Target, a cupin type-2 domain-containing protein: MYQLNRYNEMKITEVAQLESVKNPHNVDVRKVFEAPDTSAVVITLKPGESLKKHVTPVAVFFYVLEGTGVVETGEERQSVGRDSVVESPAMIAHTWKNESNAVVRILVVKILTTGKGKDTRLR

Starting binder, a nanobody (VHH): EVQLVESGGGVVQPGGSLRLSCAASGFTVSEYEMSWVRQAPGKGPEWVSSIIAKSDNTYYADSVKGRFTISRDNSKNTLYLQMNSLRPEDTALYYCAREDDSGLGPIDKSSQGTLVTVSS

In silico complex, binder last:
């Protein structure tokens, strides 16, 4: 088990206060959580915007925070609304599209497969 | 120009070892999460291992834990995969990949691949 917060203190991050990071999709992406084996970002898609179809080495999951987006994973295509979770497998191409007239906001979480067999440390 | 060039593939007997290298140019390898991925004949690509940016934390697929070790040498700007106790099912095209620094986790550059064949 890792210690993800070195000081064991609550940390609160307001996403609106973060800056968007440069990314290959040219959409608003904000890093909301970063730890050695877990990262999370919030994506904002304006009407008509989309991610480029892309592959991630490890599995991710998405939580739709606002609006309704279209997710394509492998051969599947689904329209997904608020309060829904989508799991996207490692090494399978995926994308999100905003085909609506409103903003779509999505939390993306990447969790590395645990390193319990690795010889580094701990835990 | 960002480039990744791998080497070290070949034919080896079951139980043998190989060390793959992936030399990077155009960027500093320690600043990015780096991964090894393999694709067996007729199969989809499979994540093998990752090493995290700016740390020595490493992660492995269950199928290779205890047999494979990812590492990097920052003085040579090179990523390695030490593969021990190789099995026929490890036969695949192996390539290294860099994740972009957006937090989305997309592969933004990969090498061409080197074939590893494990057979008697």
């Amino acid at each position: 088990m890792y210690q993800l917060n070195r000081y064991n203190e609550m940390k609160i991050t307001e996403v609106a206060q973060l800056e968007s990071v440069k990314n290959p999709h040219n959409v608003d992406v904000r890093k909301v959580f970063e730890a050695p084996d877990t990262s999370a970002v919030v994506i904002t898609l304006k009407p008509g915007e989309s991610l480029k179809k892309h592959v991630t080495p490890v599995a991710v999951f998405f939580y739709v925070l606002e609006g309704t987006g279209v997710v394509e994973t492998g051969e599947e295509r689904q329209s997904v609304g608020r309060d829904s979770v989508v799991e996207s497998p490692a090494m399978i191409a995926h994308t999100w599209k905003n085909e609506s007239n409103a903003v779509v906001r999505i939390l993306v979480v990447k969790i590395l497969t645990t390193g319990k067999g690795k010889d580094t440390r701990l835990r | 120009e960002v480039q990744l060039v791998e080497s070290g593939g070949g034919v080896v007997q079951p139980g043998g070892s190989l060390r793959l290298s992936c030399a990077a140019s155009g960027f500093t390898v320690s600043e990015y999460e780096m991964s090894w991925v393999r694709q067996a004949p007729g199969k989809g690509p499979e994540w093998v291992s990752s090493i995290i940016a700016k740390s020595d934390n490493t992660y492995y697929a269950d199928s290779v834990k205890g047999r494979f070790t990812i590492s990097r040498d920052n003085s040579k700007n090179t990523l390695y995969l030490q593969m021990n106790s190789l099995r026929p099912e490890d036969t695949a095209l192996y390539y290294c990949a860099r994740e972009d620094d957006s937090g989305l986790g997309p592969i933004d550059k990969s090498s061409q691949g080197t074939l590893v064949t494990v057979s008697s």

Residues are numbered sequentially along each chain, not by an antibody scheme. All structures and outcomes below were computed by a prediction model, and real binding may differ.

The site combined a largely hydrophobic patch of strands (target V29, V41 and I43, with K31 and K110 adding positive charge) and the surrounding loops, including target N23 to H25, H54 to V58, M91 and L112 to G115.

In the starting model, the nanobody's CDR3 loop lay across this site. Binder L104 rested on the hydrophobic strands, D101 paired with target K31, and binder E99 joined E33 of CDR1 in salt bridges to target K110. On the binder's framework, V37 and P45 met target M91, W47 covered target P57, V58 and T113, and Y59 lay against target D37 and L112 to G115. This design was the first lead.

## Step 1: S102Y

S102Y vs. the current lead: predicted weaker. Binder S102, in CDR3, had rested against target N23. With tyrosine there, the model could not place the nanobody reliably, so there were no trustworthy new contacts to explain the drop. The mutation was not carried forward.

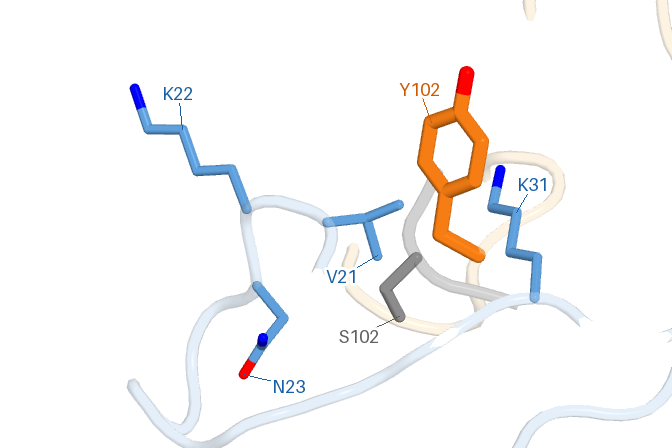
S102Y laid onto the earlier design's pose, with the old side chain in gray, the new one in orange, and target V21, K22, N23 and K31 in blue. Throughout, dashed lines are the polar contacts of just the one model drawn; a bond that most other predictions lack is treated as absent in the text.

## Step 2: I52T

Next to the current lead, the I52T variant was predicted to bind the target worse. Binder I52, in CDR2, had made a hydrophobic contact with target L112. Threonine is smaller and more polar and may have suited that leucine less well, but the variant's binding mode was too uncertain to check. I52 stayed.

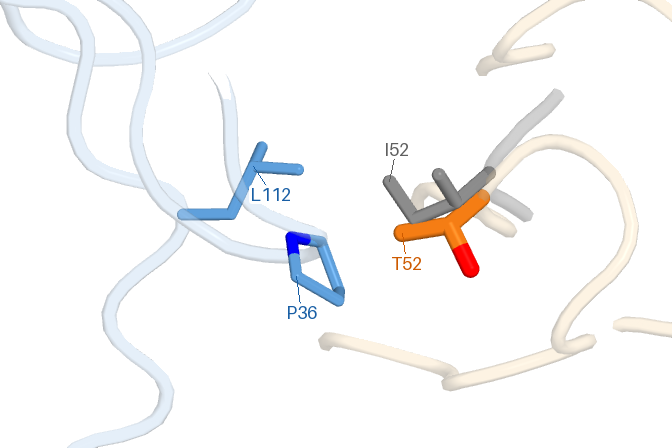
I52T with target P36 and L112.

## Step 3: I107R

It would seem that I107R left predicted affinity for the target lower. Binder I107 had formed a backbone-to-backbone hydrogen bond with target V55, while its side chain sat against target P57 and M91. The arginine variant gave no dependable complex. A long, charged side chain was plausibly a poor match for those nonpolar neighbours, and the lead was unchanged.

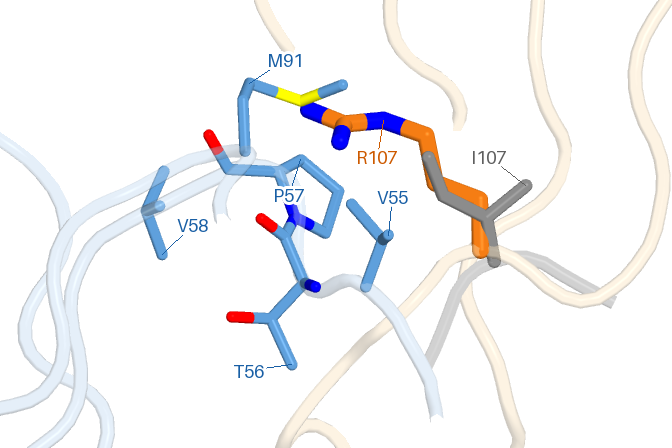
I107R laid onto the earlier design's pose, with target V55, T56, P57, V58 and M91.

## Step 4: S102N

S102N seemed to diminish modelled affinity relative to the current lead. It replaced the small hydroxyl side chain beside target N23 with a larger amide. Two amides can hydrogen bond in principle, but the nanobody's placement became uncertain and the cause of the loss remained unclear. The mutation was dropped.

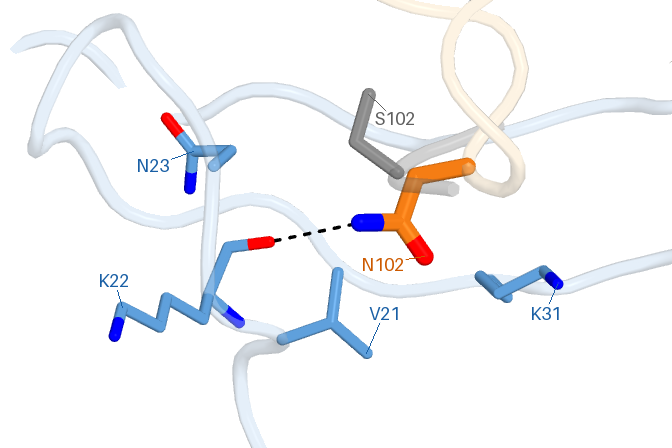
S102N near target V21, K22, N23 and K31.

## Step 5: G105W

G105W vs. the current lead: weaker in the prediction. Binder G105 had only grazed target V55, T56, P57 and K110, and no reliable arrangement emerged with tryptophan. The indole may have had too little room, or CDR3 may have needed the backbone freedom of glycine. G105 was retained.

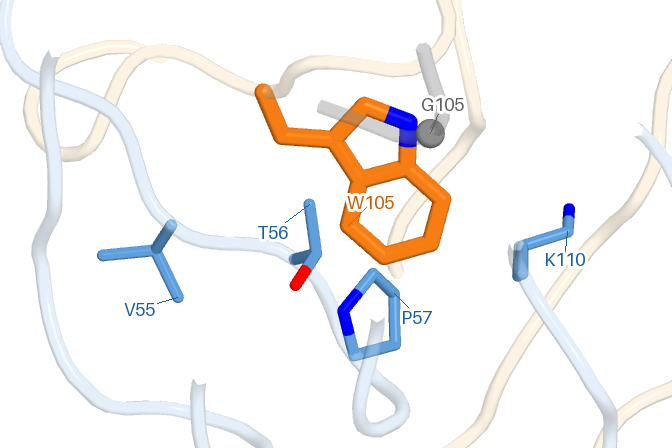
G105W laid onto the earlier design's pose, with target V55, T56, P57 and K110.

## Step 6: T58E

Next to the current lead, the T58E variant was expected to bind about equally well. Binder T58 had been at the fringe of the interface, just within reach of target G115 and K118. The glutamate only brushed target K116 and formed no salt bridge, which probably explained why the added charge mattered little. The lead kept T58.

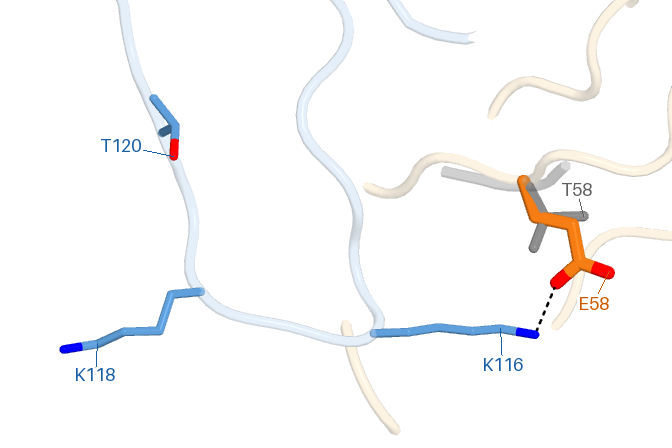
T58E with target K116, K118 and T120.

## Step 7: P106A

It would seem that P106A left computed affinity far higher than the current lead's. Binder P106, in CDR3, had leaned on target H54, and alanine did the same, so the contacts did not explain the gain. Proline restricts the backbone and lacks an amide hydrogen, and replacing it may have let the loop settle more comfortably while keeping a small nonpolar group against the histidine. The P106A variant became the current lead.

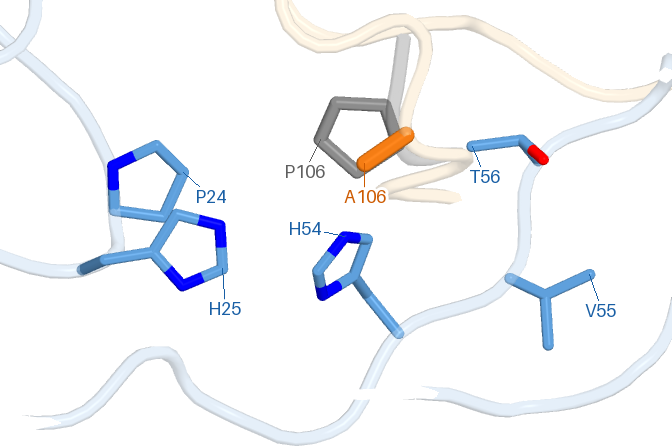
P106A with target P24, H25, H54, V55 and T56.

## Step 8: L104Y

L104Y seemed to diminish predicted affinity relative to the new lead. There, binder L104 had covered target V29, V41 and I43. Tyrosine kept V41 and I43, lost V29, reached target H25, H54 and V108, and hydrogen bonded to H25. Binder G103 also gained a backbone hydrogen bond to target S39.

The wider reach brought no benefit, perhaps because leucine fitted this aliphatic patch better than a rigid ring with a polar tip. L104 stayed.

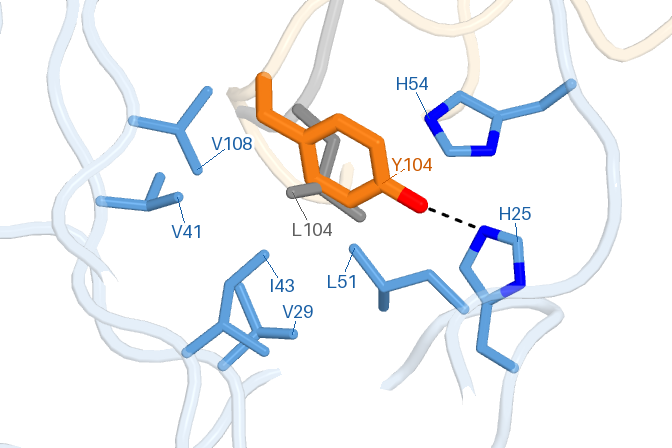
L104Y among target H25, V29, V41, I43, L51, H54 and V108.

## Step 9: A106L

A106L vs. the current lead: computed to be weaker. Where alanine had touched target H54, leucine extended to target P24 and H25 as well, but binder L104 lost its contact with target V41. The extra bulk may have shifted the loop unfavourably. Alanine, the smallest of the three residues compared here, remained the preferred one.

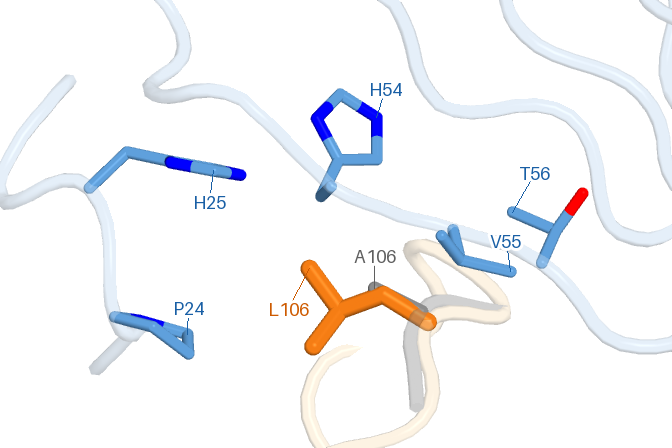
A106L with target P24, H25, H54, V55 and T56.

## Step 10: G103W

Next to the current lead, the G103W variant bound the target worse in the model. Binder G103 had made only glancing contact with target K31, S39 and V41. Tryptophan lay against all three and target E34. Elsewhere, binder I52 picked up target L112, and binder K65 met target G117.

These added contacts did not account for the decline. One possibility was that losing glycine strained the loop. G103 was kept.

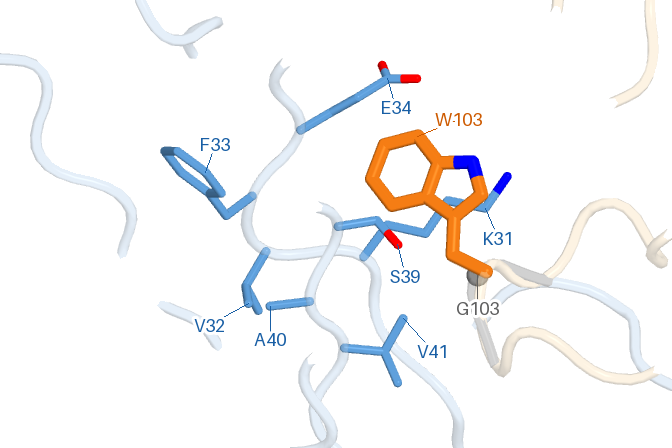
G103W beside target K31 to E34 and S39 to V41.

## Step 11: S35Y

It would seem that S35Y left expected affinity below that of the current lead. Binder S35, just past CDR1, had scarcely reached target P57, whereas tyrosine pressed against it. Binder W47 gained target M91 and binder Y59 gained target T113, while binder I107 lost M91. The ring may have crowded a region that W47 and I107 already served well. The mutation was set aside.

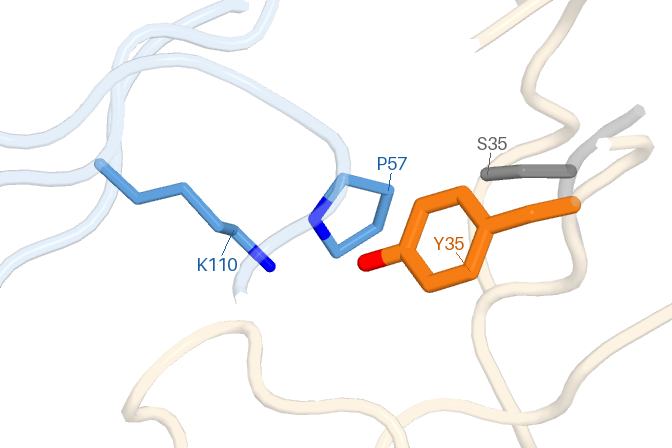
S35Y with target P57 and K110.

## Step 12: E33R

E33R seemed to diminish computed affinity compared with the current lead. Binder E33 had formed a salt bridge with target K110. Arginine found a different partner in target E34, but it also lay against K110, bringing two positive charges together. Turning attraction into repulsion at that lysine probably cost more than the new bridge returned. E33 stayed.

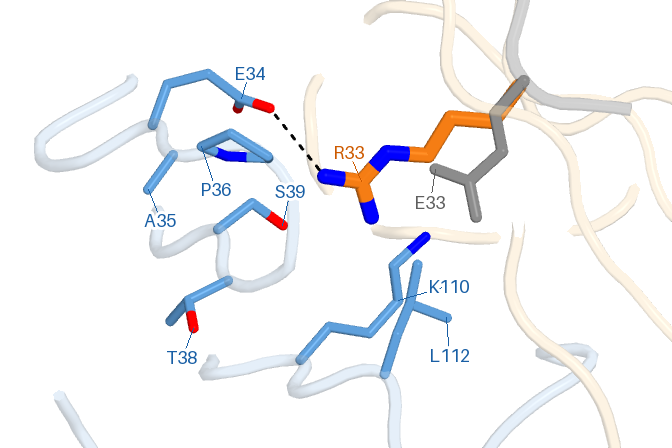
E33R with target E34, P36, S39, K110 and L112 among the residues drawn.

## Step 13: I107M

I107M vs. the current lead: modelled as weaker. Methionine preserved both the backbone hydrogen bond to target V55 and the packing against target P57 and M91, so the contacts offered no explanation. Isoleucine is branched near the backbone and less flexible, and it may have held this stretch in a better shape for pairing with V55. The lead was unchanged.

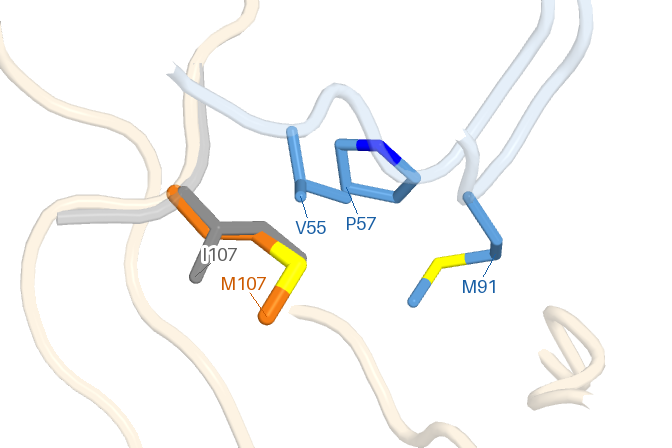
I107M with target V55, P57 and M91.

## Step 14: I107W

Next to the current lead, the I107W variant was predicted to bind far worse. Isoleucine had sat against target P57 and M91 with its backbone bonded to V55, but with tryptophan the model found no convincing way to dock the nanobody. Together with the arginine and methionine results, this suggested that the position needed a compact shape as well as hydrophobicity. I107 was retained.

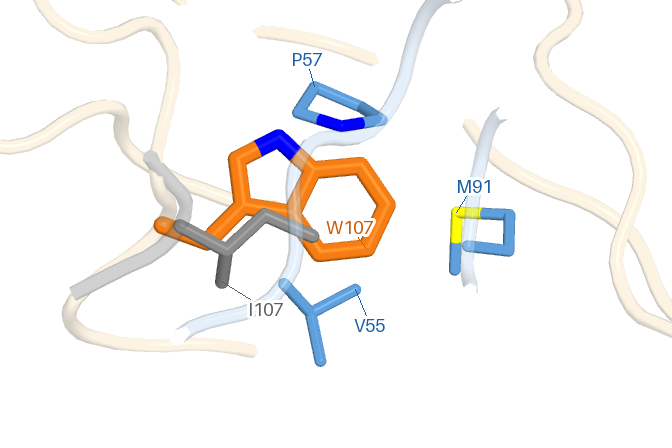
I107W with target V55, P57 and M91.

## Step 15: S102Y

It would seem that S102Y, now made on the lead carrying P106A, left predicted affinity for the target higher. Serine had touched only target N23. Tyrosine spread along target N23, P24 and H25 and hydrogen bonded to H25. This apparently outweighed the loss of two other contacts, binder D100 with target P24 and binder L104 with target V41. The variant became the current lead.

The same mutation had fared worse in step 1, and the two backgrounds differed only at position 106. A reasonable inference was that alanine allowed a loop shape that presented the ring to the target, whereas proline did not.

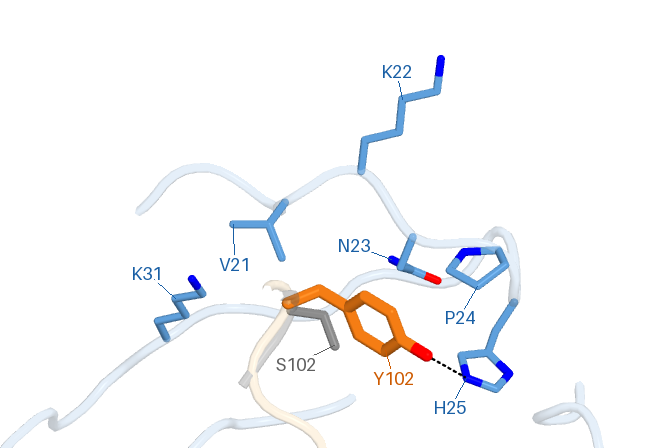
S102Y with target V21, K22, N23, P24, H25 and K31.

## Final design

The best design overall carried P106A and S102Y. It was predicted to bind far better than the starting nanobody, and its interface was modelled with confidence.

Final sequence: EVQLVESGGGVVQPGGSLRLSCAASGFTVSEYEMSWVRQAPGKGPEWVSSIIAKSDNTYYADSVKGRFTISRDNSKNTLYLQMNSLRPEDTALYYCAREDDYGLGAIDKSSQGTLVTVSS

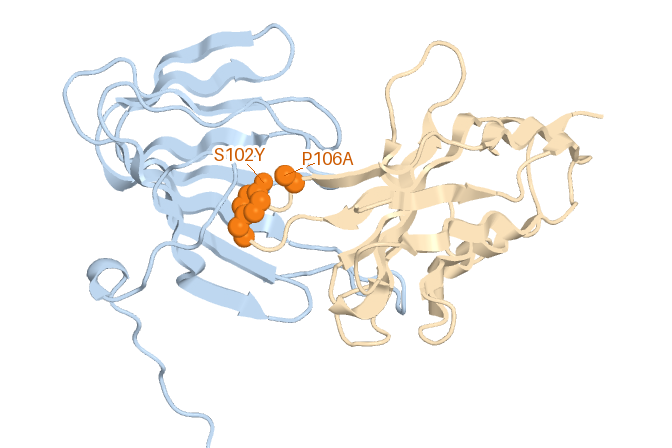
The whole final complex, with the target in pale blue, the binder in pale orange, and the side chains changed by S102Y and P106A as orange spheres.

## What this target wants from a binder

The predictions favoured a CDR3 with closely fitted side chains: leucine at 104 on the hydrophobic strands around target I43, a small alanine at 106 against target H54, and isoleucine at 107 on target P57 and M91, its backbone bonded to target V55. With A106 in place, they also favoured tyrosine at 102, which gave the target's N23 to H25 loop both a ring and a hydrogen bond.

Acidic side chains at binder 33 and 99 paired with target K110, and binder D101 kept a backbone hydrogen bond to target K31. Binder V37, P45, W47 and Y59 supplied nonpolar and aromatic packing around target M91, P57, V58 and L112, and binder K65 hydrogen bonded to the backbone of target T114. Of these positions, only 33 was tested by mutation.

The predictions disfavoured positive charge beside target K110, tryptophan in place of the glycines at binder 103 and 105, threonine at 52, proline or leucine at 106, and bulkier or longer side chains at 35, 104 and 107. Extra contacts often came with weaker predicted binding, and the value of a CDR3 mutation could depend on the rest of the loop.